Side-chain replacements in an antibody Fv directed at a heavy metal transporter

The target was a heavy metal transporter from Burkholderiales, possibly a single domain of it: MIKLSIPDMSCGHCAGVITKTIKELDHDAVIAFDMPARTALLNTTAAQERVVASLADAGYPATVAR

The starting Fv, numbered sequentially along each chain, was: VH: EVQLVESGGGLVQPGGSLRLSCAASGLTISRYEMSWVRQAPGKGLEWVSVFSALDNTANADSVKGRFTISRDNSKNTLYLQMNSLRAEDTAVYYCARVLGKGRFDVWGQGTTVTVSS VL: DIQMTQSPSSLSASVGDRVTITCRASQSIGDDLNWYQQKPGKAPKLLIYAASTLQSGVPSRFSGSGSGTDFTLTISSLQPEDFAIYYCQEMNLEKLRATFGPGTKVDIK

This is the structural model for those sequences.
């Protein structure tokens, strides 16, 4: 379980793009968004480093939160 | 190194048609919002059209019904089909990538369209 | 649609001057406001996004502030390469519509 901070995620469209990006890495990933907090909870088999890199490439830089 | 290269501009008579191309390298265009922005001589920037990363499209009201944005993922190329061209469509047309917060972070060099009799 | 205005429409300044440009949106856009620089014959270049975030590779003399409807771009000490036209821009990604401001020209005094 990884918590991501995604400050540029401001709307449902942004969440849709982020979902598409993560599903390209792991089709079975489970994602829960907290739009007011601009965070996502992620359950995935994809490496954390690859998730962060792919989100940055998609224009939604993310940091790992605790 | 990300690069966008527009082509297909030229001189066309009013009522004519033209198709602009934007070839991308260093990025996969299907992952991003891709947009056309134009600039008439001596004027400011005007947003024209967008193809979203979720496969939706939208056009500015000034070109609605006349212009169609499309893409070919196998060629990594964005298109703008322009029909029923008018003198006010005369501009440099830029292709751009759009990221979060609606920022246009990568731009091509532009291609010039002149609509004149 | 959102109307955007910029003030002033043009200004003249000397190297070393502090320059301030304002942008106003016809309704609240939160911090979804971006700034661009354009030099003659060139494509626009992104300077600042989300009102105040400096784009990678942009000199720190550029800064942005504001939220809601009123936004400011500041150049703390104008350099010879900063003479250009500056545009603000918003985009509503939910509606897939964008608007650029009319531009502010910064000229050599």
């Amino acid at each position: 379980m990884i918590k991501l901070s995604i400050p540029d995620m401001s709307c449902g469209h942004c969440a849709g793009v982020i979902t598409k990006t993560i599903k390209e890495l792991d089709h079975d990933a489970v994602i829960a968004f907290d739009m007011p907090a601009r965070t996502a909870l992620l359950n995935t088999t994809a490496a954390q480093e690859r998730v962060v890199a792919s989100l940055a490439d998609a224009g939604y830089p993310a940091t790992v939160a605790r | 190194e990300v690069q966008l290269v527009e082509s297909g501009g030229g001189l066309v008579q009013p009522g004519g048609s033209l198709r602009l191309s934007c070839a991308a390298s260093g990025l996969t265009i299907s992952r991003y919002e891709m947009s056309w922005v134009r600039q008439a001589p001596g004027k400011g920037l005007e947003w024209v059209s967008v193809f979203s990363a979720l496969d939706n499209t939208a056009n500015a009201d000034s070109v609605k019904g006349r212009f169609t944005i499309s893409r070919d993922n196998s060629k990594n190329t964005l298109y703008l089909q322009m029909n029923s061209l008018r003198a006010e469509d005369t501009a440099v047309y830029y292709c751009a990538r759009v990221l979060g917060k609606g920022r246009f972070d990568v731009w091509g060099q532009g291609t010039t369209v002149t609509v004149s009799s | 649609d959102i109307q955007m205005t910029q003030s002033p429409s043009s200004l003249s300044a000397s190297v070393g001057d502090r320059v301030t440009i304002t942008c106003r949106a016809s309704q609240s856009i939160g911090d979804d406001l971006n700034w661009y620089q354009q030099k003659p014959g060139k494509a626009p270049k992104l300077l600042i996004y989300a009102a105040s975030t400096l784009q990678s590779g942009v000199p720190s003399r550029f800064s942005g502030s504001g939220s809601g409807t009123d936004f400011t771009l500041t150049i703390s000490s104008l350099q010879p390469e900063d003479f250009a036209i500056y545009y603000c821009q918003e985009m509503n990604l939910e509606k897939l519509r964008a608007t650029f401001g009319p531009g502010t020209k910064v000229d050599i005094k």

All structures were modeled, and every binding effect is a prediction rather than a measurement.

Under heavy L54Y/K101Y with light E94Y, predicted binding was far worse than for the starting design, which remained the baseline. Heavy Leu54 had rested against target His13, Gly16 and Val17, heavy Lys101 had lain against target Asp8, and light Glu94 had hydrogen-bonded to the backbone of target Gly12 and His13. The candidate could not be placed reliably, and no single tyrosine could be blamed.

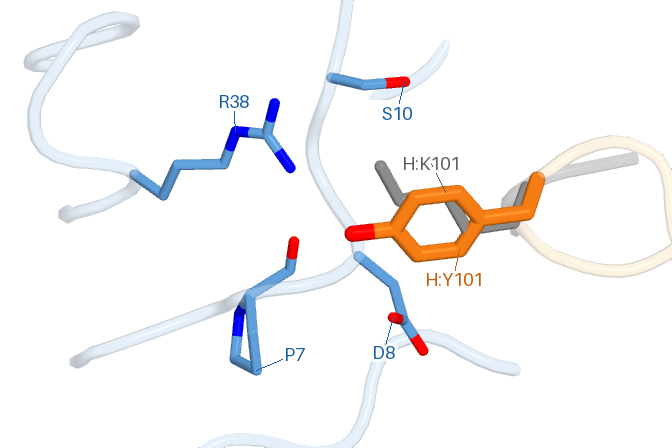
Heavy K101Y is overlaid on the earlier pose near target Pro7, Asp8, Ser10 and Arg38, with the old side chain gray, the new one orange and target residues blue. Throughout, dashed lines are the polar contacts of just the one model drawn; the text goes by what most predictions agree on, which may be fewer bonds.

When heavy R31F was made, predicted binding fell sharply. Heavy Arg31 had formed salt bridges with target Glu24 and Asp57, and the candidate had no dependable binding geometry. This acidic patch probably needed a positive partner, which phenylalanine could not supply.

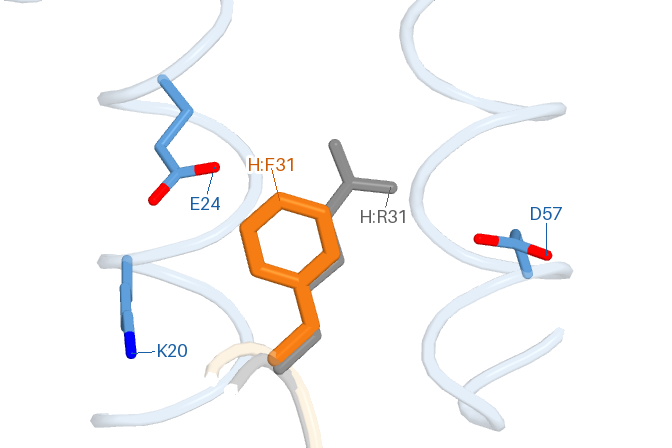
Heavy R31F is shown with target Lys20, Glu24 and Asp57.

The prediction for light Y49L was essentially flat. This framework tyrosine only grazed target Asp8 and the leucine made no lasting contact, so there was apparently little to lose.

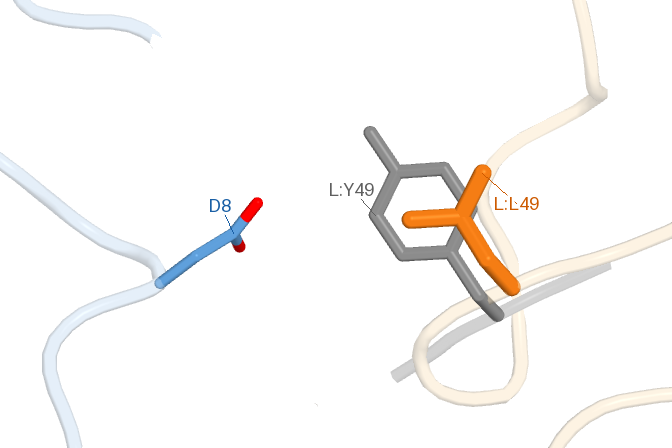
Light Y49L is shown with target Asp8.

On assessment, heavy L99K outperformed the baseline in predicted binding and was carried forward. In CDR-H3, leucine had contacted only target Gly59. Lysine kept that contact, added target Ala58 and hydrogen-bonded to the backbone of target Asp57. Its amine plausibly suited the carbonyl groups exposed where a helix ends.

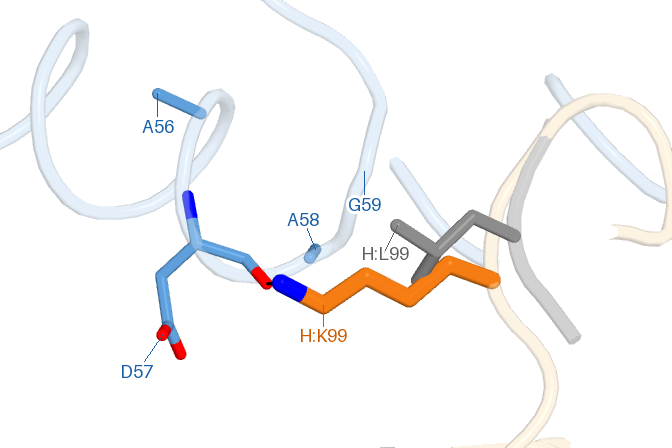
Heavy L99K is shown with target Ala56, Asp57, Ala58 and Gly59.

Between the baseline and the light E94D candidate, neither was predicted to bind better, and glutamate was kept. The shorter CDR-L3 side chain lost the hydrogen bond to the backbone of target Gly12, held the one to His13 and settled against Cys11, apparently an even trade.

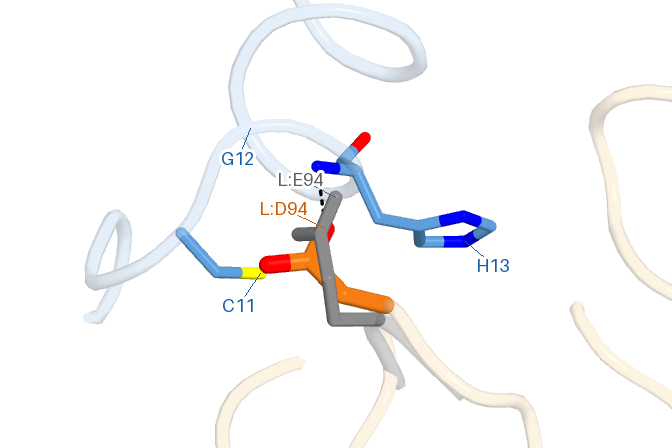
Light E94D is shown with target Cys11, Gly12 and His13.

The heavy S52L candidate was predicted to bind far less tightly than the baseline. The CDR-H2 serine had just brushed target His13, and leucine yielded no convincing complex. Crowding was a possible cause, although the contacts did not establish it.

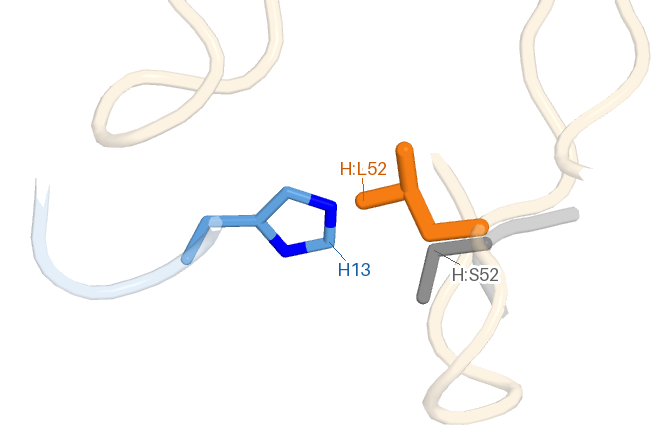
Heavy S52L is shown with target His13.

Under heavy Y32W with light E94I, modeled binding was much worse. Heavy Tyr32 in CDR-H1 had leaned on and hydrogen-bonded to target Asp57, while light Glu94 had bonded to the backbone of target Gly12 and His13. The replacements removed the hydroxyl and carboxylate involved, but the resulting pose was uncertain and their effects could not be separated.

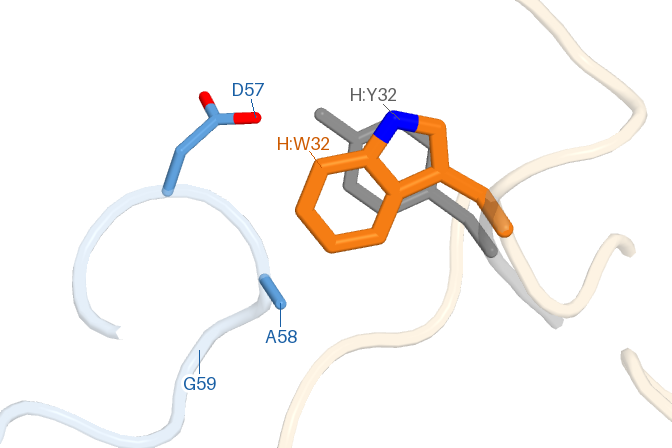
Heavy Y32W is overlaid on the earlier pose near target Asp57, Ala58 and Gly59.

When heavy S30D and light E94R were made together, predicted binding went down. Heavy position 30 kept its backbone hydrogen bond to target Lys20. Light Arg94 lost glutamate's bonds to the backbone of target Gly12 and His13 and scarcely reached Cys11, making it the likelier, though unproven, cause.

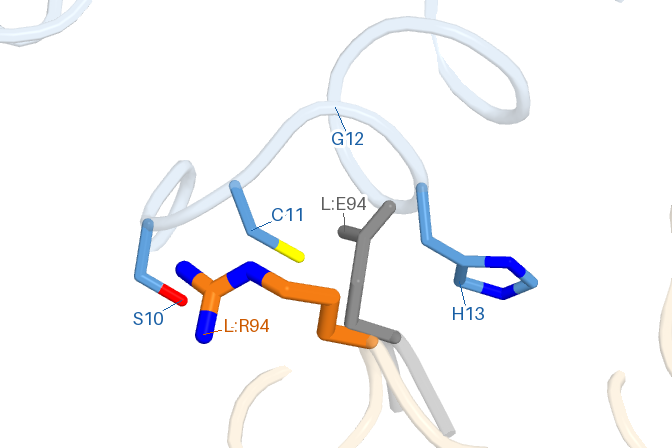
Light E94R is shown with target Ser10, Cys11, Gly12 and His13.

The prediction for heavy E33D was a rise in binding, and this candidate became the baseline. Both acids, in CDR-H1, hydrogen-bonded to target His13 and lay against it, while heavy Leu54 gained contact with target Lys20. The shorter side chain may have let the heavy chain sit more snugly against this helix.

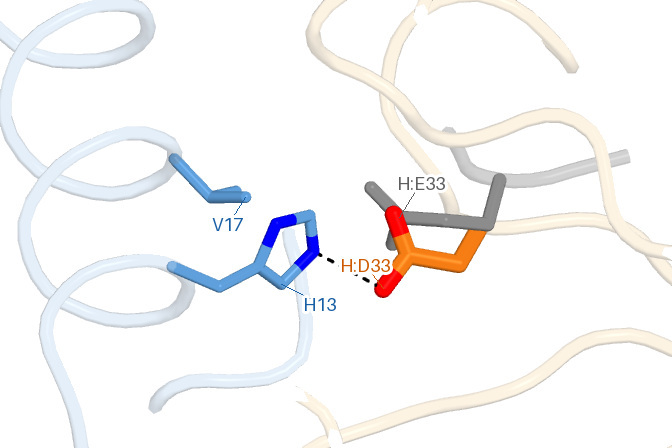
Heavy E33D is shown with target His13 and Val17.

On assessment, heavy K99T matched the baseline in computed binding, and lysine stayed. In this comparison both residues simply rested on target Gly59. Heavy Arg103 gained a hydrogen bond to that residue's backbone, while heavy Leu54 lost contact with target Lys20. A positive charge at heavy position 99 therefore seemed dispensable.

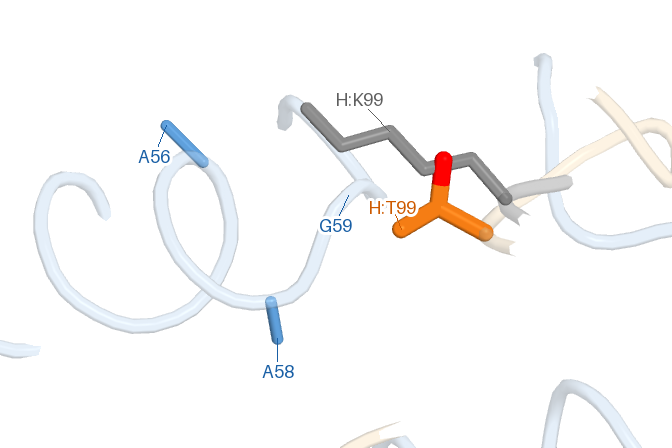
Heavy K99T is shown with target Ala56, Ala58 and Gly59.

Of the baseline and the heavy S30D candidate, neither was the better predicted binder, so serine remained. This CDR-H1 position reached target Lys20 through its backbone with either side chain. The result strengthened the inference that light E94R had caused the earlier paired loss.

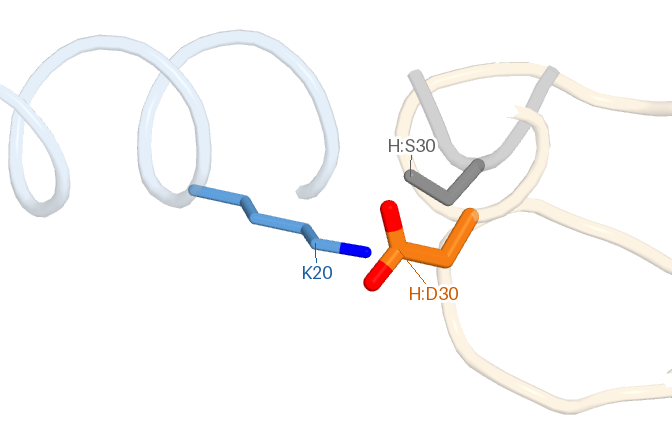
Heavy S30D is shown with target Lys20.

The heavy Y32I/A53Y/K101T candidate was expected to bind much less tightly than the baseline. Heavy Tyr32 had engaged target Asp57 and Ala58, the backbone of heavy Ala53 had bonded to target Lys20, and heavy Lys101 had sat near the like-charged target Arg38. No trustworthy pose emerged. Lost tyrosine contacts or added bulk beside the helix could each have contributed.

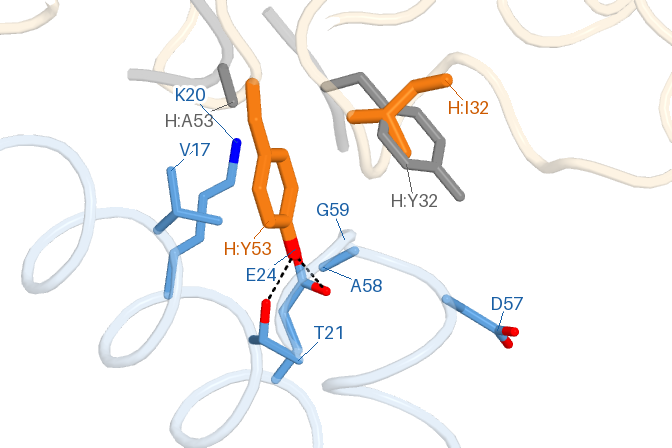
Heavy Y32I/A53Y is shown with target Val17, Lys20, Glu24, Asp57 and Ala58.

Under heavy S52G/A58V/K101R, predicted binding was better, and all three replacements entered the baseline. Heavy Arg101 remained near target Arg38 but now lay against Asp8, formed a salt bridge with it and hydrogen-bonded to the backbone of target Pro7. Light Leu96 also gained contact with target His13. Neither heavy Gly52 nor heavy Val58 in CDR-H2 touched the target consistently. Arginine's broad guanidinium group can serve several acceptors at once, a plausible source of the gain, though its contribution was not isolated.

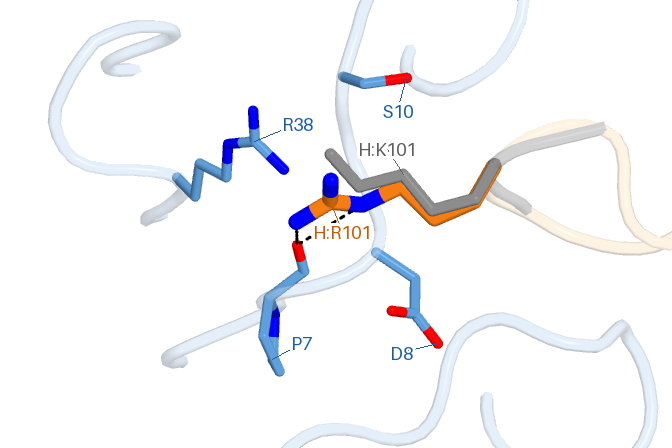
Heavy K101R is shown with target Pro7, Asp8, Ser10 and Arg38.

When heavy G52S/R103L was made, predicted binding went up, and both replacements were kept. The restored serine again brushed target His13. Heavy Leu103 gave up arginine's salt bridge to target Asp8 and made no stable contact. However, the backbone of heavy Gly100 gained hydrogen bonds to target Tyr60 and the backbone of target Ala58, and light Leu93 reached target Cys11. Heavy Asp33 lost its packing against target His13, and light Glu94 its bond to target Gly12. With heavy Arg101 already serving target Asp8, removing a second arginine may have let CDR-H3 settle, although the two replacements were not tested separately.

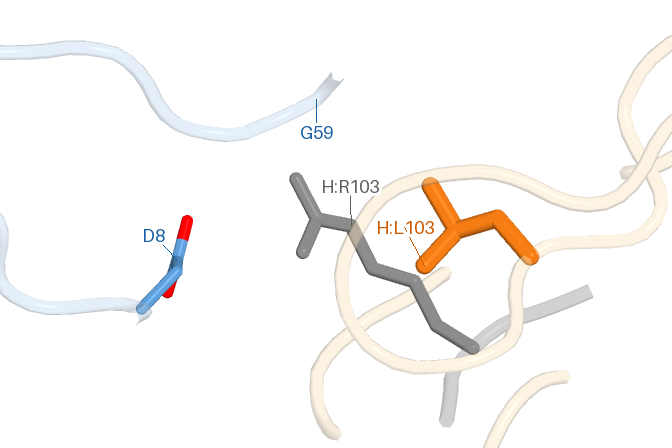
Heavy R103L is shown with target Asp8 and Gly59.

The prediction for heavy L54K was a steep drop in binding. The CDR-H2 leucine had covered target His13, Gly16, Val17 and Lys20 along one helix face, and the candidate found no well-defined placement. A charged amine was probably ill suited to this largely nonpolar patch, particularly beside target Lys20.

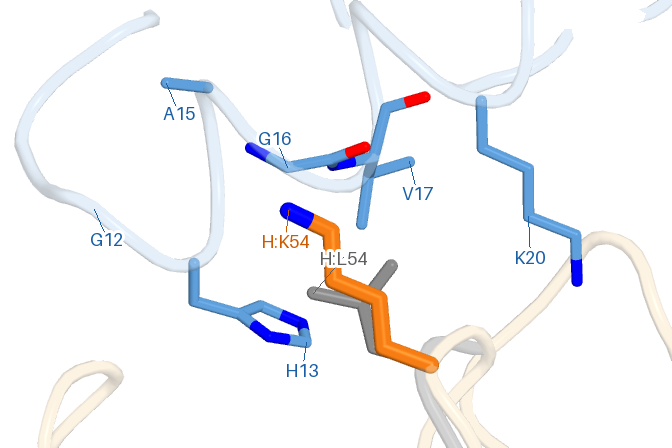
Heavy L54K is overlaid on the earlier pose near target His13, Gly16, Val17 and Lys20.

On assessment, heavy A53D fell far short of the baseline in predicted binding. Aspartate kept the backbone hydrogen bond to target Lys20, added a salt bridge to it and pressed against both target Val17 and Lys20. These contacts did not explain the loss. One possibility was that stripping water from a carboxylate beside valine cost more than the salt bridge returned.

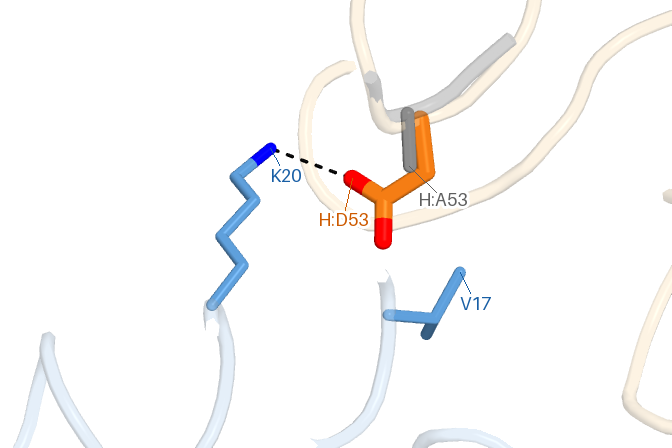
Heavy A53D is shown with target Val17 and Lys20.

Of the baseline and the heavy Y32Q/D33E/G100K candidate, the baseline was by far the better predicted binder. Heavy Gln32 hardly reached target Asp57, losing tyrosine's hydrogen bond and packing. Heavy Lys100 formed a salt bridge with target Asp8 but lacked glycine's backbone bonds to target Ala58 and Tyr60. Heavy Glu33 still engaged target His13, yet reversed an earlier favorable replacement. Heavy Ser30, Lys99 and Arg101 also lost contacts, while heavy Ala53 and light Glu94 gained some, suggesting a broad shift that could not be assigned to one replacement.

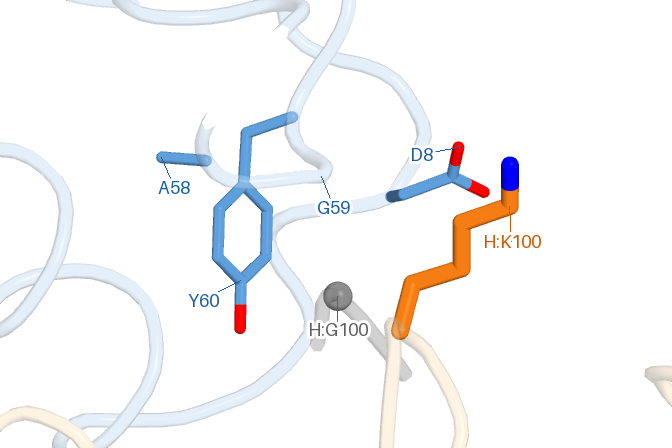
Heavy G100K is shown with target Asp8, Ala58, Gly59 and Tyr60.

The best design carried heavy E33D/A58V/L99K/K101R/R103L with an unchanged light chain. Its interface was modeled with confidence, and it was predicted to bind far better than the start. Its sequence was: VH: EVQLVESGGGLVQPGGSLRLSCAASGLTISRYDMSWVRQAPGKGLEWVSVFSALDNTVNADSVKGRFTISRDNSKNTLYLQMNSLRAEDTAVYYCARVKGRGLFDVWGQGTTVTVSS VL: DIQMTQSPSSLSASVGDRVTITCRASQSIGDDLNWYQQKPGKAPKLLIYAASTLQSGVPSRFSGSGSGTDFTLTISSLQPEDFAIYYCQEMNLEKLRATFGPGTKVDIK

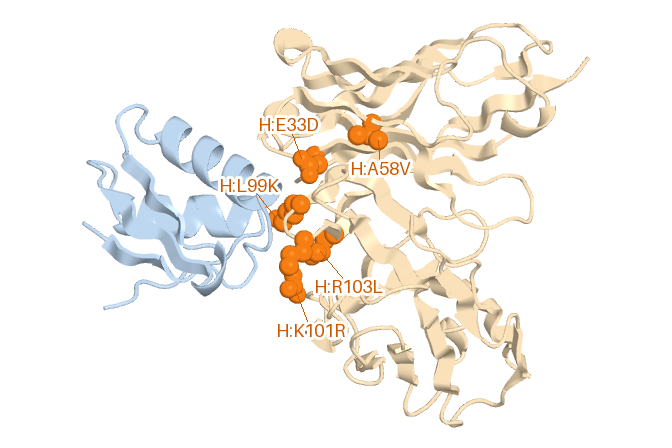
The final complex is shown with the target pale blue, the binder pale orange and the side chains that differ from the start as orange spheres.

Overall, the predictions favored a binder that met the target's His13–Glu24 helix with a nonpolar leucine at heavy 54, small residues at heavy 52 and 53, a short acid at heavy 33 for target His13, and arginine at heavy 31 for target Glu24. Around target Asp57–Tyr60, they favored lysine or threonine at heavy 99 and, on evidence from combined replacements only, tyrosine at heavy 32 and glycine at heavy 100. With the same caveat, target Asp8 was best served by arginine at heavy 101, with leucine at heavy 103. Light Leu93, Glu94 and Leu96 covered target Cys11 and His13, and either acid suited light 94.

The predictions disfavored charge at heavy 53 or 54, bulk at heavy 52, an aromatic ring in place of heavy Arg31 and, probably, loss of the acid at light 94. Added salt bridges were an unreliable guide to predicted binding when they intruded on nonpolar surface or came at the expense of backbone hydrogen bonds.